# Mutating a nanobody against a butterfly RNA-directed DNA polymerase

The nanobody covered a helical stretch and its neighbouring loops, a surface of basic, polar and aromatic side chains. This surface belonged to an RNA-directed DNA polymerase from Papilionoidea, represented by a sequence that may be a single domain.

Target sequence: MAETPADFPVDVDLIASATKRDRTLSRVSHYVLSGWPDRVTDSELRPYWLHRSELSFHEECILFGCRVVVPPSLREPCLGALHKTHAGVVQTNALARSYVWWPQLNHDI

Starting nanobody: QVQLQESGGGLVQAGGSLRLSCAVSGSVGIIEIMGWYRQAPGKQREFVASIDSGGITAYRDSVKGRFTISRDNAKNTVYLQMNSLKPEDTAVYYCNALAPSEDDSGLMDDYWGQGTQVTVSS

All structures and outcomes here were computed, and none came from an experiment. Residues are numbered sequentially along each chain, not by an antibody scheme. Each step mutated the working design, the best binder so far, and was compared with it.

Initially, the binder's CDR1 placed E32 against target R23 and I33 against target R27, H30 and Y31. In CDR2, A58 met target P37, while CDR3 lay along target K20, R21, S26 and R27.

## Step 1: D52->Y/A58->D

With D52->Y/A58->D, the binder was predicted to grip the target far worse. No reliable complex emerged. D52 had lacked a steady partner, but A58 had rested on target P37, whose nonpolar ring may suit a charged neighbour poorly. Either mutation could have been responsible.

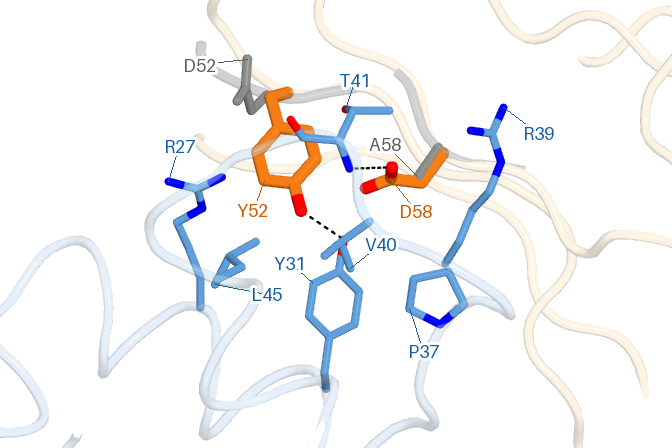
D52->Y/A58->D near target R27, Y31 and P37, with old side chains gray, new ones orange and target residues blue. Throughout, dashed lines are the polar contacts of just the one model drawn; only those that persist from model to model count as bonds in the text.

## Step 2: S50->V/N96->S/G106->S/D110->I

With S50->V/N96->S/G106->S/D110->I, the binder likely ranked far below the working design. Its placement became uncertain. S50, N96 and G106 had only grazed target Y31, H30 and R21, respectively, and D110 had no stable contact, so the contacts did not explain the loss.

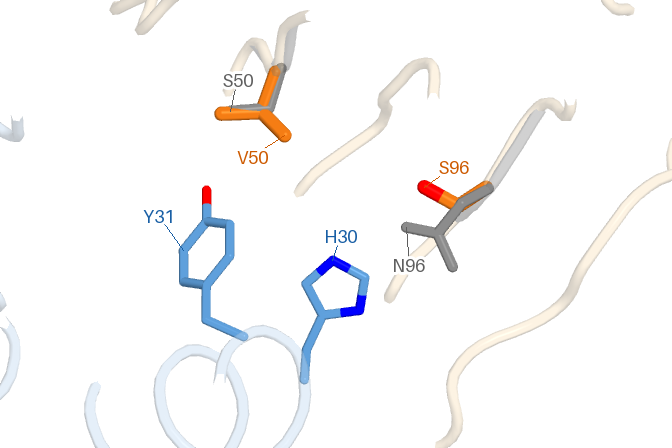
S50->V/N96->S beside target H30 and Y31.

## Step 3: D52->S/Y59->Q

D52->S/Y59->Q was expected to lower affinity sharply. Neither original CDR2 residue had held the target steadily, yet the variant could not be placed reliably. Removing an acid near a basic surface may have mattered.

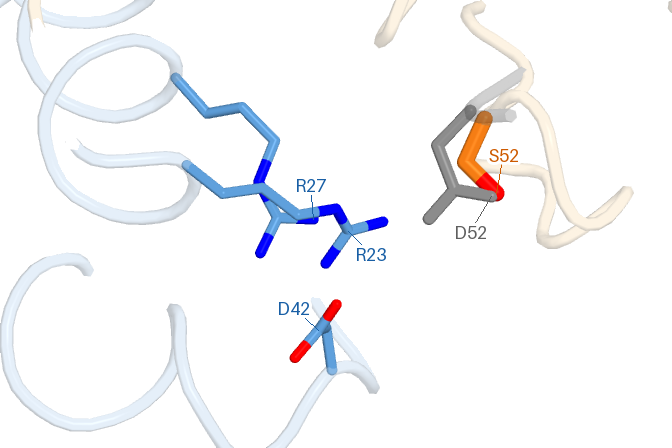
D52->S near target R23, R27 and D42.

## Step 4: N96->S

The N96->S variant was predicted to perform on par with the working design. Serine gave up a faint contact with target H30, apparently at little cost, so this mutation alone did not account for step 2. The starting sequence was retained.

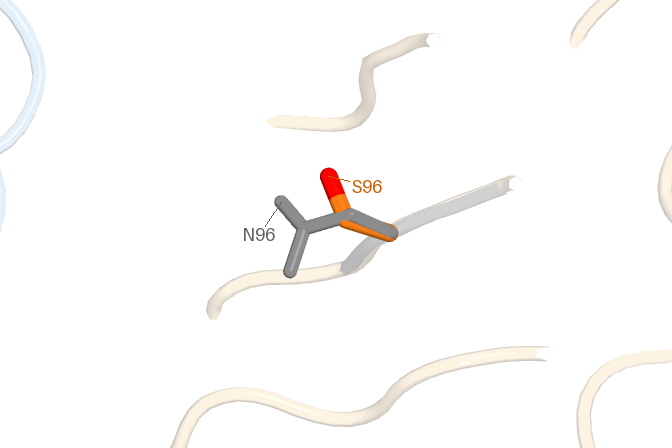
N96->S, with no target residue close enough to draw.

## Step 5: G106->T/L107->E

The modelled interaction of the G106->T/L107->E variant lost strength. T106 made a backbone hydrogen bond with target R23, but E107 only brushed target R21, where leucine had nestled. The binder shifted, and new contacts with target S26, H30 and L33 did not compensate. Arginine's hydrocarbon stem may have favored a nonpolar partner.

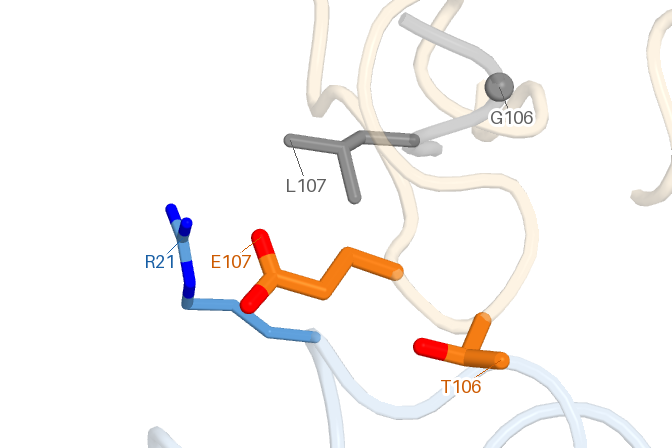
G106->T/L107->E beside target R21.

## Step 6: L98->G/G106->D/L107->F/D110->E

The L98->G/G106->D/L107->F/D110->E variant's affinity was estimated to be close to that of the working design. G98 lost leucine's contacts with target S26 and R27, and F107 only skimmed target R21 and R23. In a shifted pose, D106 bonded to target R23 through the backbone and E110 leaned on target K20. Gains and losses seemingly balanced, and the variant was set aside.

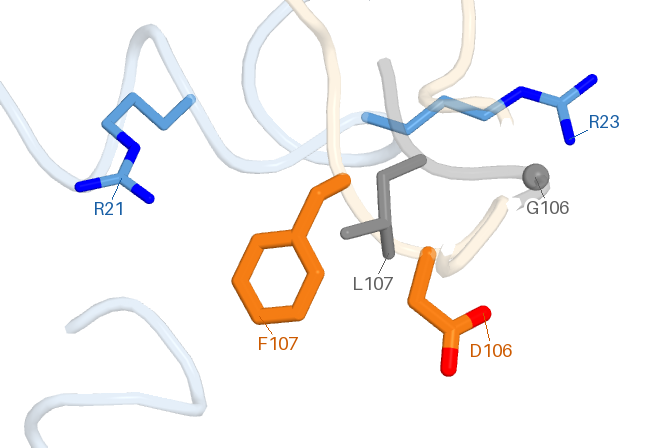
G106->D/L107->F beside target R21 and R23.

## Step 7: I33->W

With I33->W, the binder's predicted grip was far worse. Isoleucine had fitted against target R27, H30 and Y31, whereas tryptophan yielded no dependable complex. Its double ring was probably too bulky for this site.

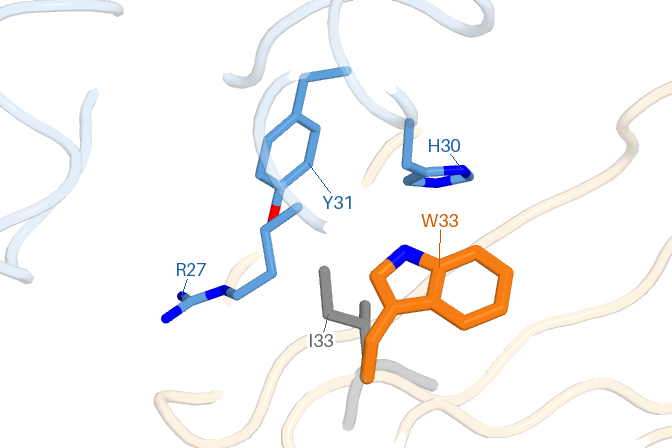
I33->W against target R27, H30 and Y31.

## Step 8: S50->P/D52->F/Y59->F/L107->Y

With S50->P/D52->F/Y59->F/L107->Y, the binder likely fell far below the working design. No clear binding position remained. Of the original residues, only L107 had made a firm contact, with target R21. Proline may have distorted the strand leading into CDR2, but no mutation was isolated.

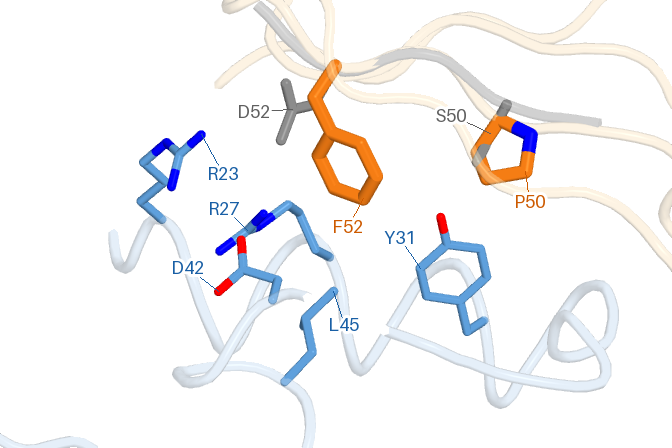
S50->P/D52->F near target R27, Y31 and D42.

## Step 9: Y59->N

Y59->N was expected to leave affinity intact, and was not kept. Neither side chain engaged the target steadily. This tolerance cast suspicion on D52->S in step 3, although that step had put a different amide at position 59.

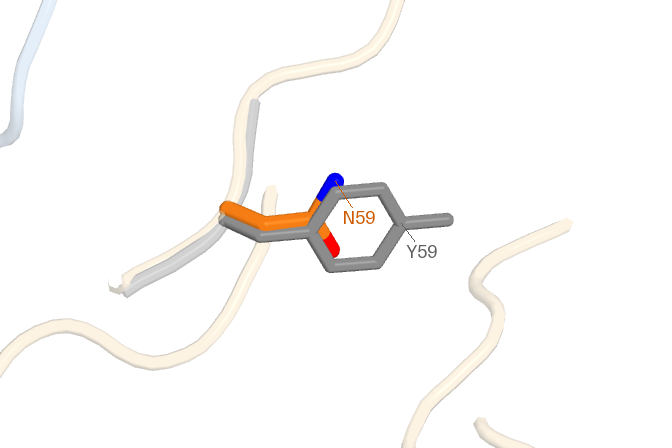
Y59->N, with no target residue near enough to show.

## Step 10: N96->K/L107->F/M108->E/D110->S

The N96->K/L107->F/M108->E/D110->S variant was predicted to perform worse than the working design. F107 preserved the contact with target R21, while positions 96 and 110 still contributed little. M108 had touched target S26 and bonded to the backbone of target K20. E108 instead touched R23 and bonded to R21 as the pose moved, perhaps a less favorable register for CDR3.

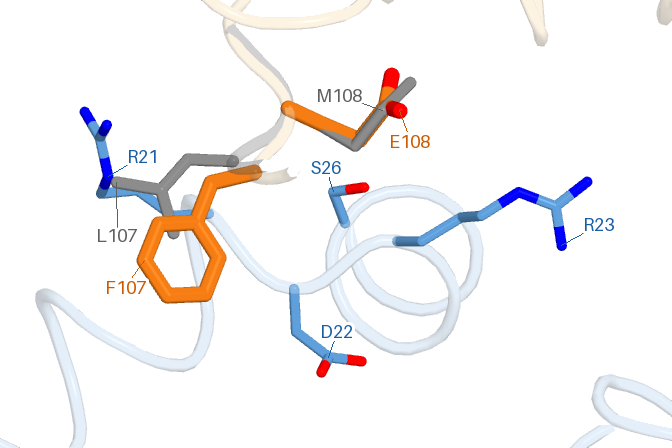
L107->F/M108->E near target R21, R23 and S26.

## Step 11: L107->Y

The modelled interaction of the L107->Y variant gained strength, and it became the working design. Leucine had contacted only target R21. Tyrosine lay across target S17, K20 and R21 and hydrogen-bonded to S17, suggesting that its ring covered the basic side chains' stems while its hydroxyl added an anchor. The loss in step 8 therefore probably involved the CDR2 mutations.

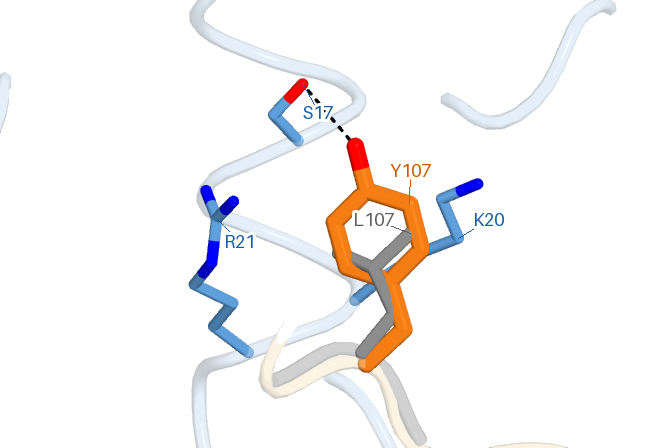
L107->Y against target S17, K20 and R21.

## Step 12: I33->Y/S50->W/S105->Q/G106->D

The I33->Y/S50->W/S105->Q/G106->D variant's affinity was estimated to be far lower than that of the working design. The binder adopted a different pose. Y33 kept target R27 and H30 but lost Y31, and positions 50 and 105 lost hydrogen bonds to target Y31 and R21, respectively. D106 gained a backbone bond with target R23. The two large rings may have crowded the helix.

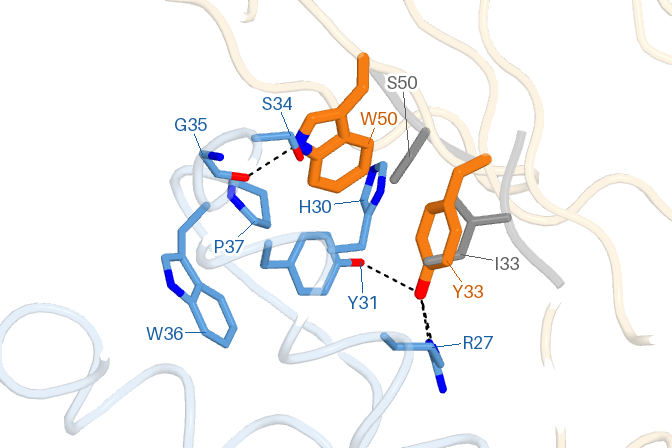
I33->Y/S50->W near target R27, H30 and Y31.

## Step 13: E32->D/I33->D

With E32->D/I33->D, the binder was predicted to grip the target better, and both mutations were carried forward. D32 preserved the salt bridge with target R23. D33 gave up isoleucine's contacts with target H30 and Y31 but formed a salt bridge with R27, which binder D52 had bridged in the preceding working design. Binder W112 reached target H30 as N96 lost a hydrogen bond there. Short acids appeared to suit these two arginines, although neither mutation was tested alone.

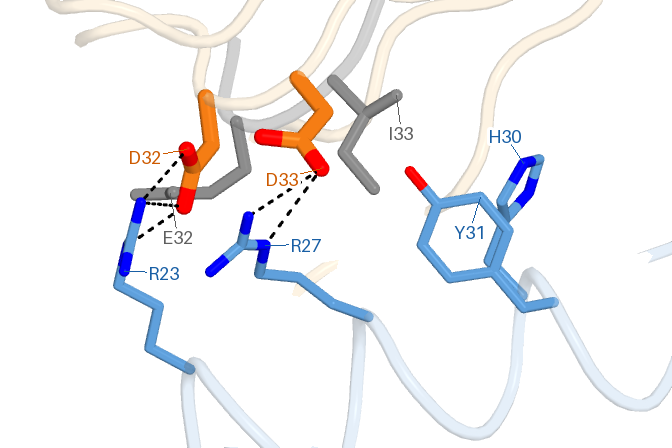
E32->D/I33->D facing target R23, R27, H30 and Y31.

## Step 14: D32->N/D33->E/L98->Y/Y107->F

With D32->N/D33->E/L98->Y/Y107->F, the binder likely ranked far below the working design. No trustworthy complex was found. The mutations removed the charge paired with target R23, enlarged two residues against target R27, and deleted the hydroxyl that had reached target S17. Any of these could have contributed.

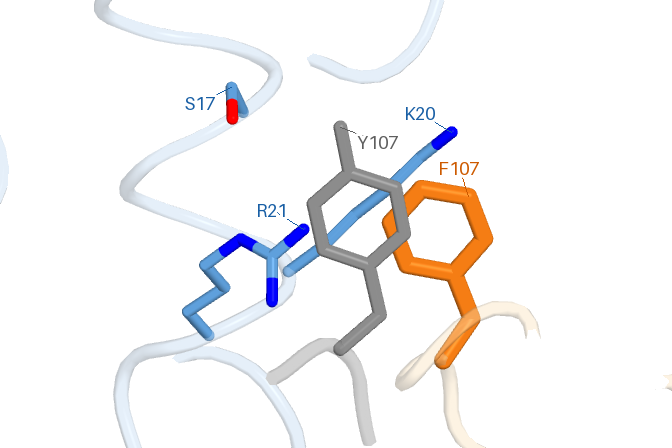
Y107->F near target S17, K20 and R21.

## Step 15: D32->E/S50->F/A58->Y/S105->E

D32->E/S50->F/A58->Y/S105->E was expected to reduce affinity greatly. E32 still paired with target R23, F50 met target H30, and Y58 reached target V40 as well as P37. However, E105 lost the backbone hydrogen bond to target R21, and binder D33 no longer sat snugly against target R27. Added bulk in CDR2 may have disturbed the fit.

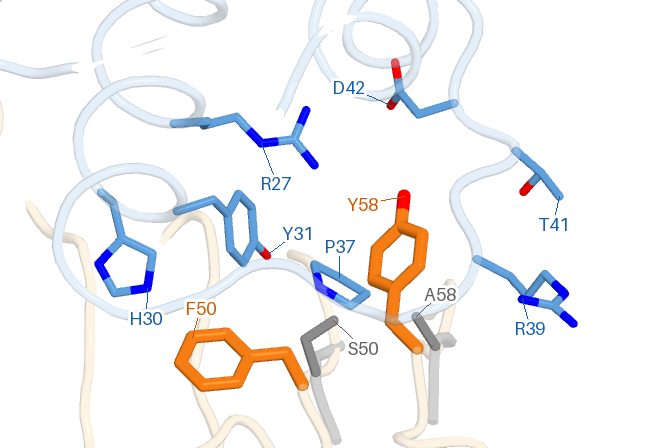
S50->F/A58->Y near target H30, Y31 and P37.

## Step 16: G106->R/Y107->L/M108->Y/D110->T

The G106->R/Y107->L/M108->Y/D110->T variant was predicted to outperform the working design and replaced it. Where glycine had made only glancing contacts, R106 formed a salt bridge with target E60 and lay against target K20 despite their like charges. L107 surrendered target S17, touched R21 and R23, and took over the backbone bond to K20 from position 108. Y108 covered target R23 and S26, and T110 preserved a hydrogen bond to H30.

Elsewhere, binder D32 gained a salt bridge with target R27, D33 met target Y31, and framework R45 bonded to the backbone of target L33, while binder Y37 left target H30. The four mutations shared the credit.

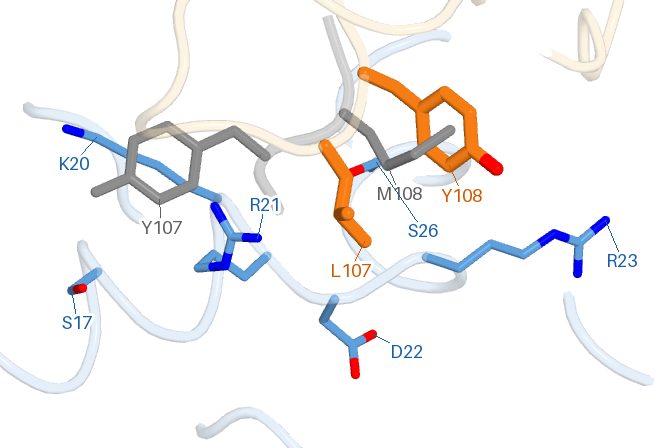
Y107->L/M108->Y along target K20, R21, R23 and S26.

## Step 17: D52->Q/R106->W

The modelled interaction of the D52->Q/R106->W variant was weaker than that of the working design. Q52 hydrogen-bonded to target R27 and D42, removing a like-charge pairing with D42 but sacrificing a salt bridge with R27. W106 lost the bridge to target E60 and only grazed K20 and R21. The two lost ion pairs plausibly outweighed the new bonds.

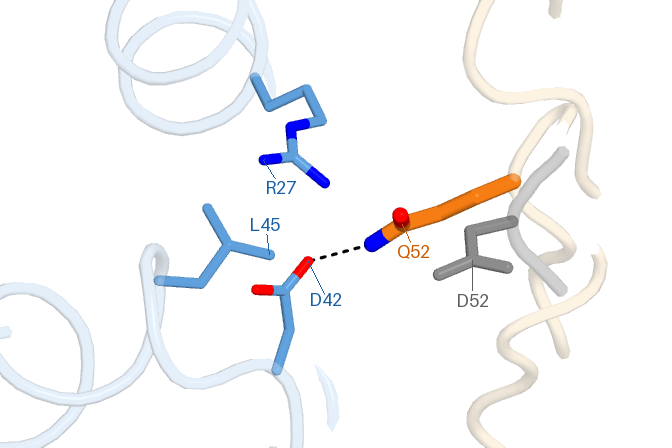
D52->Q near target R27, D42 and L45.

## Step 18: L98->Q

The L98->Q variant's affinity was estimated to be lower than that of the working design. Glutamine still touched target R27 and H30, but binder D32 lost its bridge to R27, D33 slipped from target Y31, and R45 released target L33. Binder Y37 and W112 met H30 instead. Since glycine had been tolerated in step 6's different context, the cost may have come from burying a polar amide.

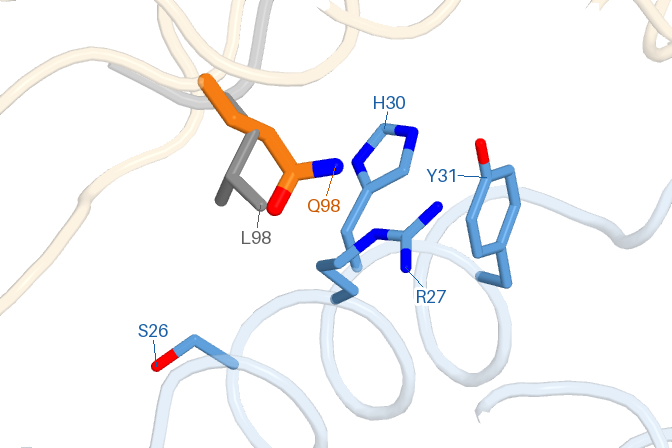
L98->Q beside target S26, R27, H30 and Y31.

## What this target wants from a binder

The best design came from step 16. It had a confidently modelled interface and was predicted to bind far better than the start, carrying E32->D/I33->D/G106->R/M108->Y/D110->T, with position 107 back at leucine.

Final nanobody: QVQLQESGGGLVQAGGSLRLSCAVSGSVGIIDDMGWYRQAPGKQREFVASIDSGGITAYRDSVKGRFTISRDNAKNTVYLQMNSLKPEDTAVYYCNALAPSEDDSRLYDTYWGQGTQVTVSS

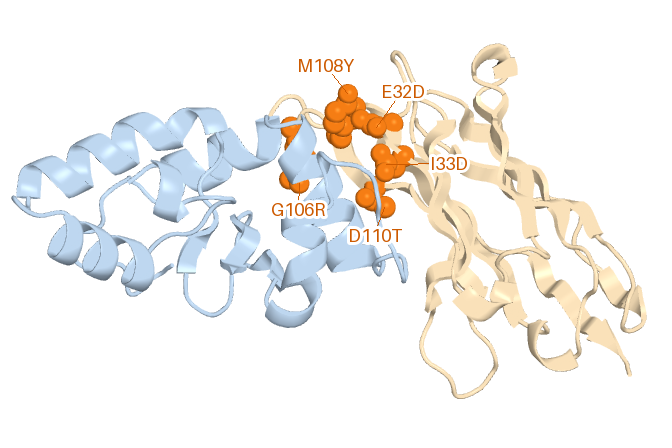
The final complex, with the target pale blue, the binder pale orange and side chains that differ from the start as orange spheres.

The predictions favored short acids at binder positions 32, 33 and 52, facing target R23 and R27, and nonpolar leucine at 98 against R27 and H30. In CDR3, they favored a combination: arginine at 106 reaching target E60, leucine at 107 and tyrosine at 108 covering the R21 to S26 stretch, and threonine at 110 bonding to H30. Tyrosine also suited 107 in the earlier loop. Framework Y37, R45, F47, D61 and W112 extended the modelled interface over target L33 to R39, though none was mutated.

The predictions argued most directly against tryptophan at 33 and glutamine at 98. Every variant that replaced D52 or enlarged S50 or A58 also fared worse, always with other mutations present, so keeping the acid at 52 and small side chains at 50 and 58 was the better-supported choice.